Engineer: The target is a putative bacterial pterin-4-alpha-carbinolamine dehydratase, with this sequence: MEKMKELDNNWIFEENSLKRNFMFEDFNEAFDFMQKIAIEAEKINHHPSWSNTYNKLEIILTTHDTGGISELDFKLAKKIDSIFINK

The starting design is a 64-residue minibinder: QKTITFSQRLDEEDFFRILRLLRRLGVSEKSIRRFRRRFFRELRKAGPGKPPPPFTFTFTAPAP

Here is the predicted structure of the unmutated complex.
């Protein structure tokens, strides 16, 4: 998709979803990142599916109503990229 | 449905931080009560001053 170019290169399109893996120094760093994302997700009423294992985090973005990816998934992915860069 | 999974060794402070996050993400109080019961059960089994063994817990939250 053309909009994938606006995202960090580590986002992949798979199974009608945007997916990205992150690695941090420890759980505390991973959790702080999740908290910042949750604040932004609440603002736009659009939330990821996520999996945290120790210092690792997988984020999956999709829109249930469309059965795929919507503008909200790209909007949230951009916010996630911004949070990660500015941490 | 959206899912949130933690695979972690948690102390009590981390547990309460996770509870607040789950509430923000719309996880039901029923699921939160189950998680609380399981966490404190594991904490009691580990004994005073020791963290519980790592465990995996998955939550569901409403779309979108």
């Amino acid at each position: 998709m053309e909009k994938m170019k606006e995202l960090d290169n580590n986002w992949i399109f798979e199974e009608n979803s945007l997916k990205r893996n992150f690695m941090f120094e420890d759980f505390n760093e991973a959790f702080d990142f999740m908290q910042k994302i949750a604040i932004e997700a609440e603002k736009i009423n659009h939330h990821p599916s996520w999996s945290n294992t120790y210092n690792k985090l997988e984020i999956i973005l999709t829109t249930h109503d469309t059965g795929g990816i919507s503008e909200l998934d790209f909007k949230l992915a951009k916010k996630i990229d911004s949070i990660f860069i500015n941490k | 449905q959206k899912t949130i999974t933690f695979s972690q060794r948690l102390d009590e402070e981390d547990f309460f931080r996770i509870l607040r996050l789950l509430r923000r993400l719309g996880v039901s109080e029923k699921s939160i009560r189950r998680f609380r019961r399981r966490f404190f059960r594991e904490l009691r089994k580990a004994g005073p001053g020791k963290p519980p063994p790592p465990f995996t817990f998955t939550f569901t939250a409403p779309a979108p």

How does it sit on the target?

Analyst: All the structures and binding outcomes here are computed, and none is measured. The binder's first strand pairs with a target strand, with T3, T5 and S7 making backbone hydrogen bonds to the target's W50, N52 and Y54. The binder's F6, along with I18 and L21 from its first helix, covers a hydrophobic patch formed by target F27, F31 and M34. Both ends of the binder lie near the target loop carrying N45 and H47.

Engineer: The first candidate has two loop mutations, R to W at position 9 and P to R at position 64. How does it fare?

Analyst: Predicted affinity is lower, so the starting sequence remains the working design. W9 rests against target Y54, which R9 only grazes, and R64 keeps proline's contacts with target N45 and H47. However, the binder's Q8 loses its hydrogen bond to target N52. That may be the cost, though neither mutation can be singled out.

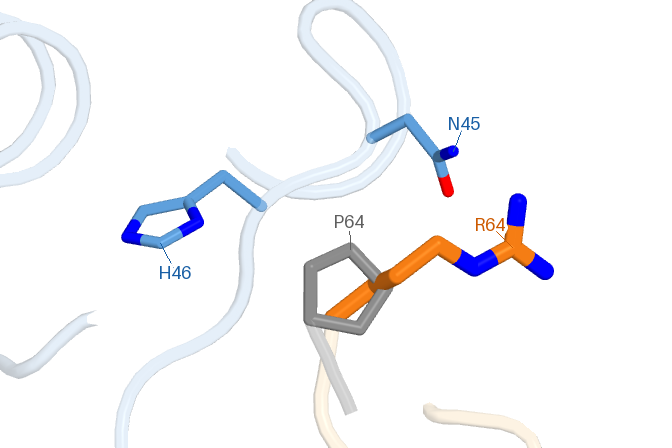
P to R at position 64 beside target N45 and H46, with the old side chain gray, the new one orange and target residues blue. The close-ups each come from a single predicted structure, whose polar contacts are dashed; only those that persist from model to model count as bonds in the text.

Engineer: What about K to L at position 2, in the first strand?

Analyst: Predicted binding is greatly reduced. Lysine hydrogen bonds to the backbone of target H47 and T62, whereas leucine has no side-chain donor and only brushes target H47, P48 and W50. Hydrogen bonds from the binder's T3 and S7 are also lost, suggesting that lysine helps seat the whole strand.

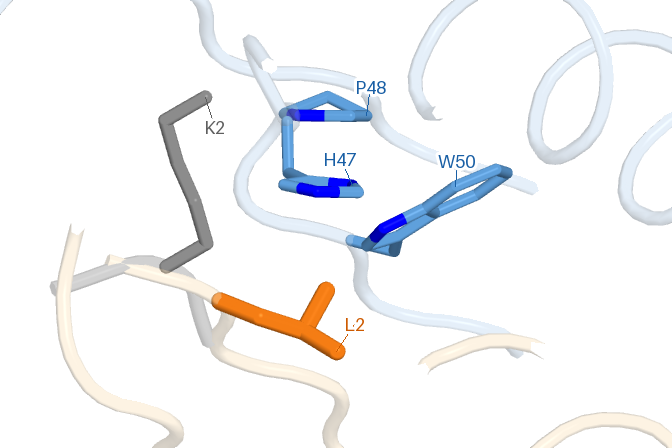
K to L at position 2 near target H47, P48 and W50, with the old binder laid onto the new pose.

Engineer: And L to R at position 21, in the first helix?

Analyst: That is far inferior by the score. Leucine lies against target F31 and M34, and with arginine the binder has no reliable placement. Burying a charge on that hydrophobic patch is probably too costly.

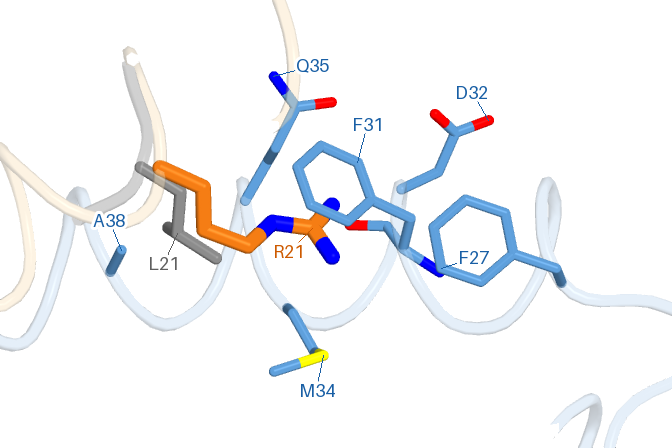
L to R at position 21, laid onto the earlier pose near target F31, M34 and Q35.

Engineer: What does F to H at position 6 do?

Analyst: Predicted affinity is much lower. This strand phenylalanine nestles among target F27, F31, M34 and N52. With histidine the modelled complex becomes uncertain, plausibly because a smaller, more polar ring suits those mostly nonpolar surroundings poorly.

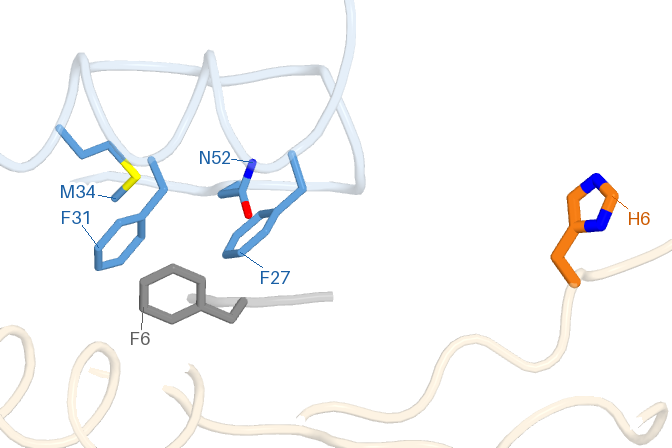
F to H at position 6, laid onto the earlier pose among target F27, F31, M34 and N52.

Engineer: How about F to I at position 55, in the second strand?

Analyst: Predicted binding is improved, and I55 enters the working design. Neither residue makes a lasting contact with the target, so the interface doesn't explain the gain. Beta-branched isoleucine favors strands and might steady the binder's own fold.

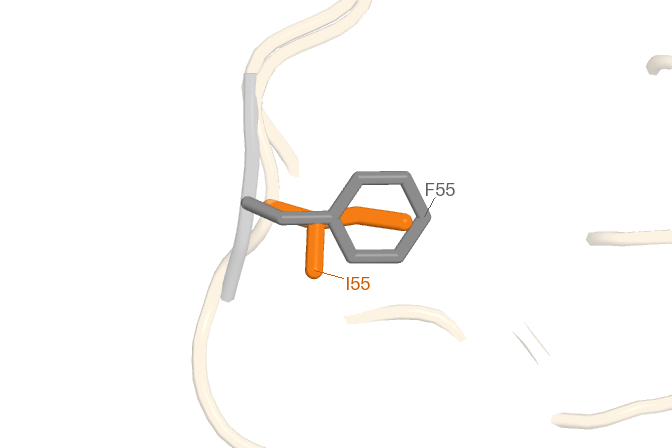
F to I at position 55, with no target residue close enough to draw.

Engineer: What happens with Q to I at position 1?

Analyst: It is inferior by the score, so Q1 stays. Both residues hydrogen bond to target H64 through their backbone, which leaves the drop unexplained by contacts.

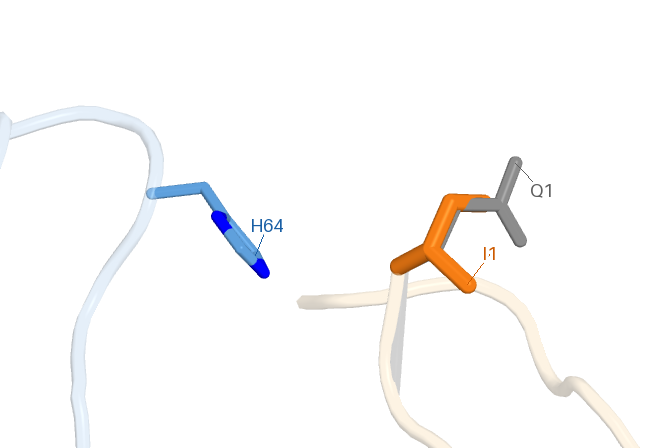
Q to I at position 1, beside target H64.

Engineer: At the other end, what about P to N at position 64?

Analyst: Predicted affinity is higher, and N64 is carried forward. Proline simply leans on target N45, while asparagine hydrogen bonds to it and uses its backbone to bond with target H47. The binder's K2 also gains contact with target P48. A short amide seems well matched to this polar loop.

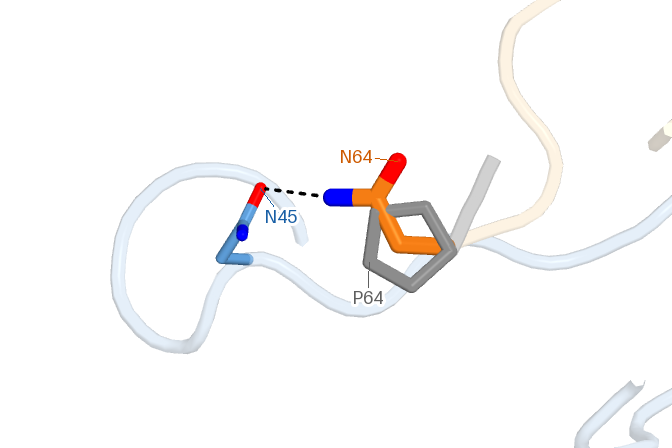
P to N at position 64, beside target N45.

Engineer: Suppose T to L at position 3 comes with N to Q at position 64.

Analyst: Predicted binding is reduced, and neither is kept. L3 preserves threonine's backbone bonds to target S49 and W50. Q64 bonds through its backbone to target H46 and H47 but lacks the hydrogen bond to N45, and the binder's F6 slips off target F27. Glutamine may be too long, or leucine less suited to the strand; the pair can't tell us which.

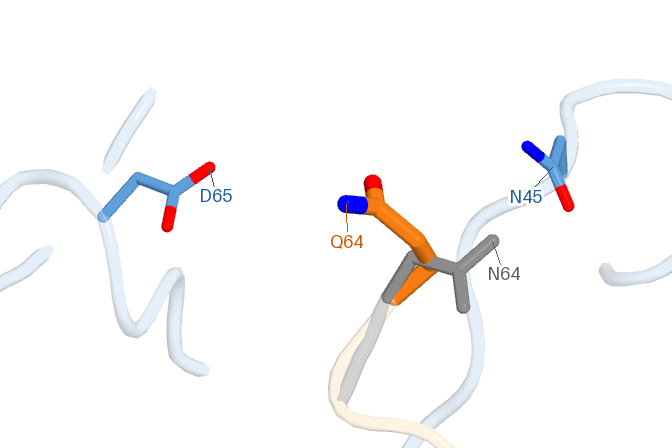
N to Q at position 64, with target N45 and D65.

Engineer: How do K to R at position 2 and L to F at position 21 do together?

Analyst: Predicted binding is essentially unchanged, so the working design stands. Arginine keeps lysine's hydrogen bonds to the backbone of target H47 and T62. Phenylalanine still covers target F31 and M34 and also reaches Q35 and W50. Possibly offsetting that, the binder's R24 leaves target A38, and its N64 loses the bond to target N45.

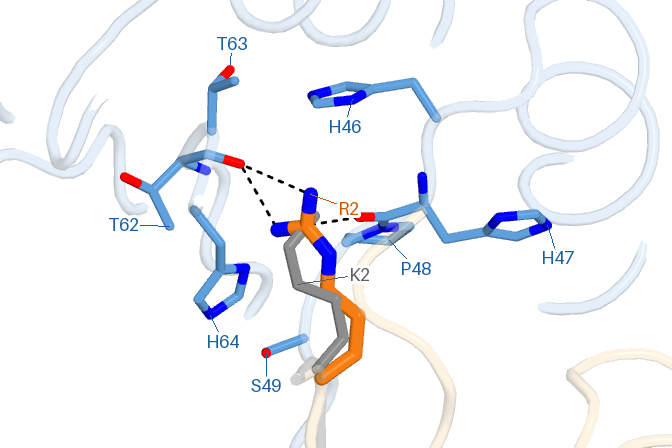
K to R at position 2, near target H47, P48, T62 and H64.

Engineer: And S to E at position 7 with D to I at position 14?

Analyst: Predicted affinity is about the same, and the pair isn't adopted. E7 retains serine's backbone pairing and contact with target T53, adding side-chain contact with Y54. In the first helix, I14 touches target F27 just as aspartate does, while the binder's F6 loses touch with that ring.

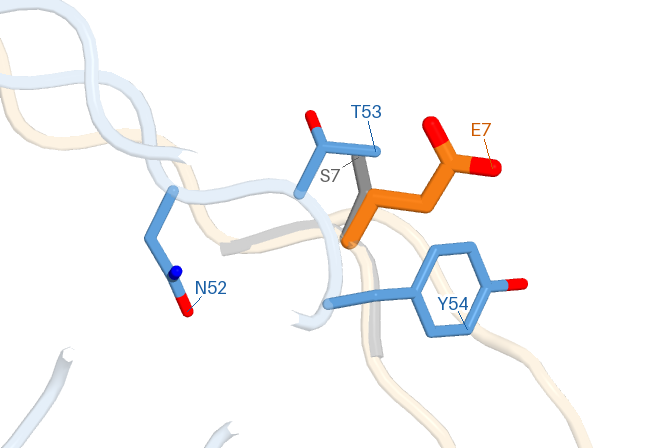
S to E at position 7, alongside target N52, T53 and Y54.

Engineer: What comes of F to Y at position 6?

Analyst: Predicted binding is sharply reduced, and no dependable pose emerges. Tyrosine adds only a hydroxyl, so I infer that phenylalanine's niche among target F27, F31, M34 and N52 lacks either the room or a hydrogen-bond partner for it.

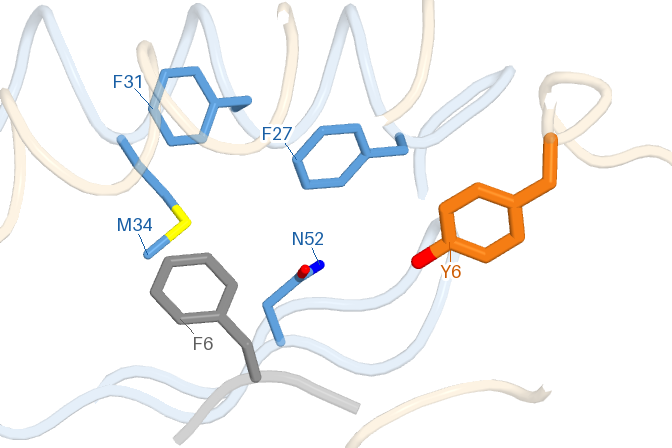
F to Y at position 6, laid onto the earlier pose among target F27, F31, M34 and N52.

Engineer: What about T to I at position 3 plus I to L at position 32?

Analyst: This candidate is inferior by the score and is set aside. I3 keeps the backbone bonds to target S49 and W50, and position 32, in the second helix, has no consistent target contact either way. Yet the binder's F6 loses its packing against both target F27 and F31, as does its K2 against target T62. Either mutation might be shifting how the binder sits.

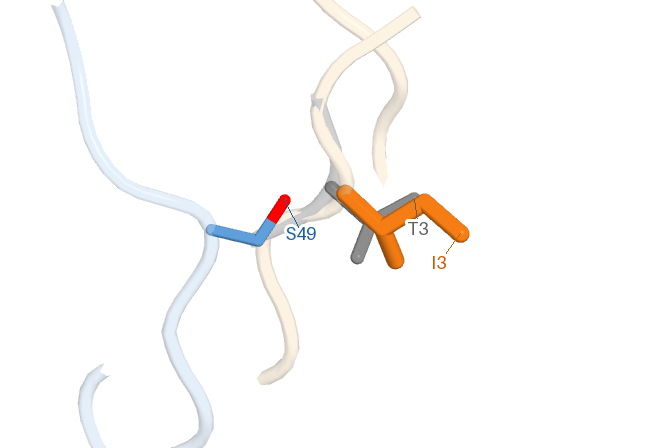
T to I at position 3, beside target S49.

Engineer: How does S to E at position 7 do alone?

Analyst: It leaves predicted binding about unchanged, so it isn't kept. Glutamate again adds contact with target Y54 while the binder's F6 parts from target F27. The pairing with target N52 and Y54 runs through the backbone, which may be why either side chain serves.

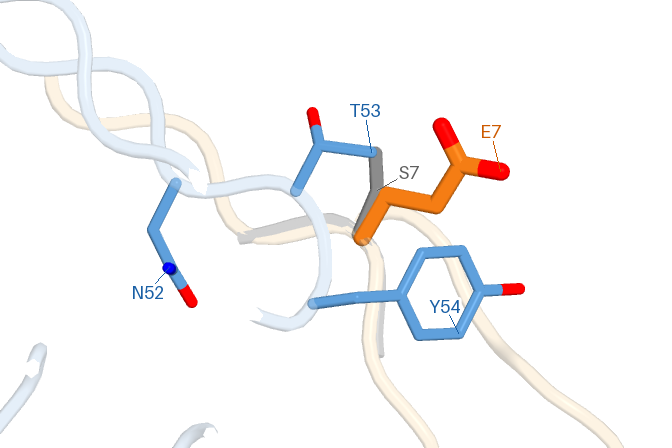
S to E at position 7, with target N52, T53 and Y54.

Engineer: Take Q to S at position 1 with R to N at position 24.

Analyst: The pair is roughly level by the score, and the working design stays. S1 makes a backbone hydrogen bond to target H64, which Q1 now only skims. N24 gives up arginine's salt bridge to target E42 and contact with A38, and the binder's L21 loses target M34. The salt bridge looks dispensable, unless serine is compensating.

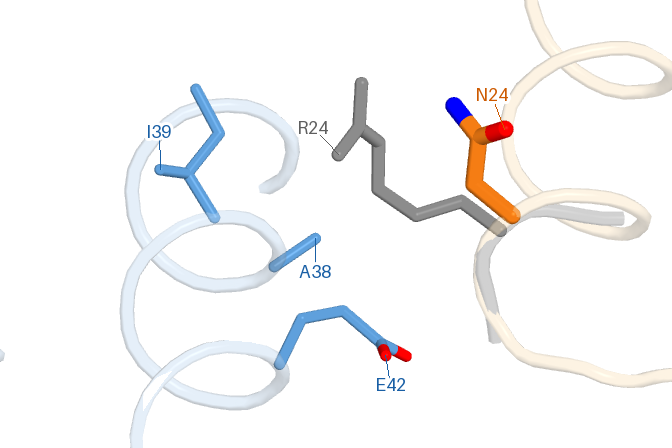
R to N at position 24, near target A38, I39 and E42.

Engineer: And D to I at position 14 by itself?

Analyst: Predicted affinity hardly moves, so D14 remains. Both side chains meet target F27, and with isoleucine the binder's F6 loses that contact. Extra hydrophobicity here appears to bring no net benefit.

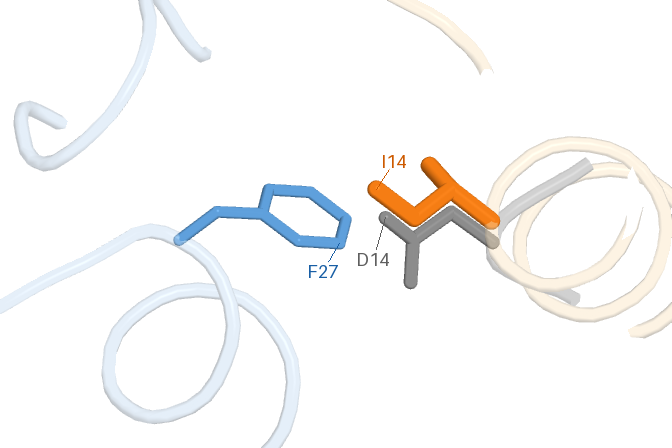
D to I at position 14, beside target F27.

Engineer: What is the result of F to Q at position 6?

Analyst: Predicted affinity is far lower, and the binder can't be placed with confidence. A flexible, polar amide presumably cannot replace a phenyl ring against target F27, F31 and M34. Like histidine and tyrosine, it brings polarity to a site that seems to reject it.

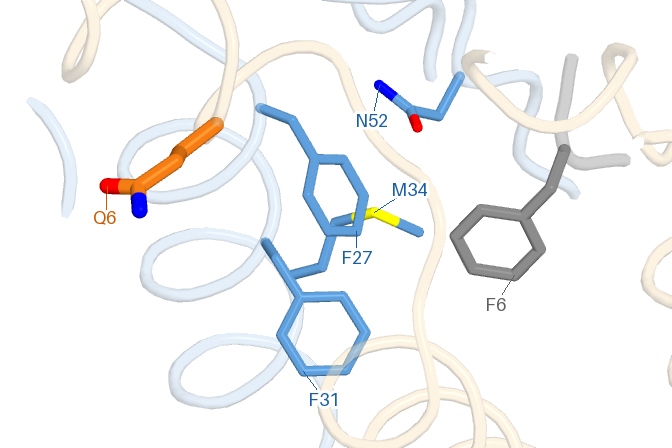
F to Q at position 6, laid onto the earlier pose among target F27, F31, M34 and N52.

Engineer: How about S to E at position 7 with L to Q at position 25?

Analyst: That candidate is superior by the score, and both mutations join the working design. In the first helix, leucine rests on target A38 and W50. Glutamine instead lies against target H47 and hydrogen bonds to W50 and the backbone of P48. E7 adds its contact with target Y54, and the binder's L10 now reaches target F27. Since E7 alone makes little difference, Q25 probably drives the gain by satisfying polar groups that leucine cannot, though the two may cooperate.

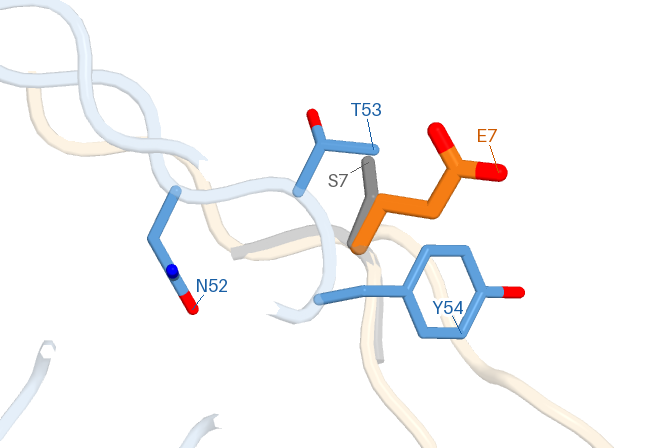
S to E at position 7, next to target N52, T53 and Y54.

Engineer: What does Q to F at position 8, in the first strand, give?

Analyst: Predicted binding is greatly reduced, so Q8 stays. Glutamine touches target F27 and Y54 and hydrogen bonds to N52 and the Y54 backbone. Phenylalanine keeps only the F27 contact, while the binder's F6 and L10 both lose theirs and its E7 no longer packs against target Y54. The ring probably crowds its neighbors as well as removing hydrogen bonds.

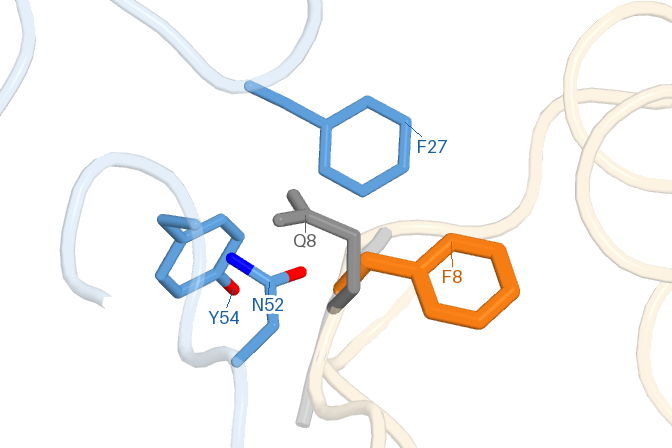
Q to F at position 8, with target F27, N52 and Y54.

Engineer: Which design comes out best overall?

Analyst: The one with F to I at position 55, P to N at position 64, S to E at position 7 and L to Q at position 25. Its predicted affinity is far higher than the starting design's, and its interface is modelled with confidence. Its sequence is: QKTITFEQRLDEEDFFRILRLLRRQGVSEKSIRRFRRRFFRELRKAGPGKPPPPITFTFTAPAN

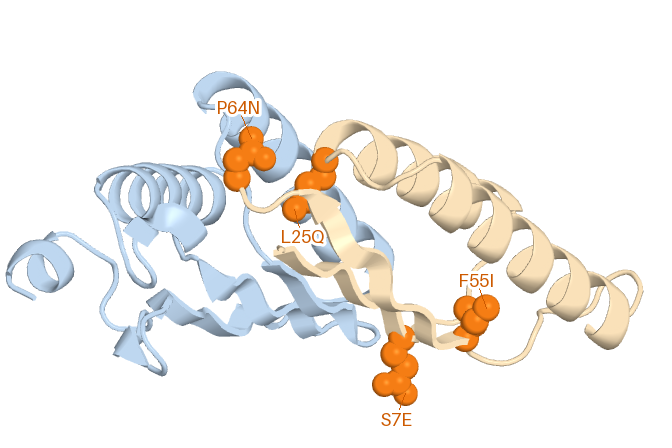
The whole final complex, with the target pale blue, the binder pale orange and the side chains that differ from the start as orange spheres.

Engineer: So what does this target want from a binder?

Analyst: The predictions favor a strand paired with the target's W50 to Y54, beside a helix that helps cover target F27, F31 and M34. On that patch they call for phenylalanine at binder position 6 and a hydrophobic residue at 21. Around it they favor hydrogen-bonding side chains: lysine, or perhaps arginine, at 2 for the backbone of target H47 and T62, glutamine at 8 for target N52 and Y54, glutamine at 25 for target P48 and W50, and asparagine at 64 for target N45. Away from the interface, isoleucine is preferred to phenylalanine at 55.

Binder positions 7 and 14, and possibly 24, look more tolerant. Threonine is the safer choice at 3, although its replacements appear only alongside other mutations. The predictions argue against isoleucine at 1 and, most strongly, against polar groups at 6, a charge at 21, and hydrophobic replacements that strip the hydrogen bonds from 2 or 8.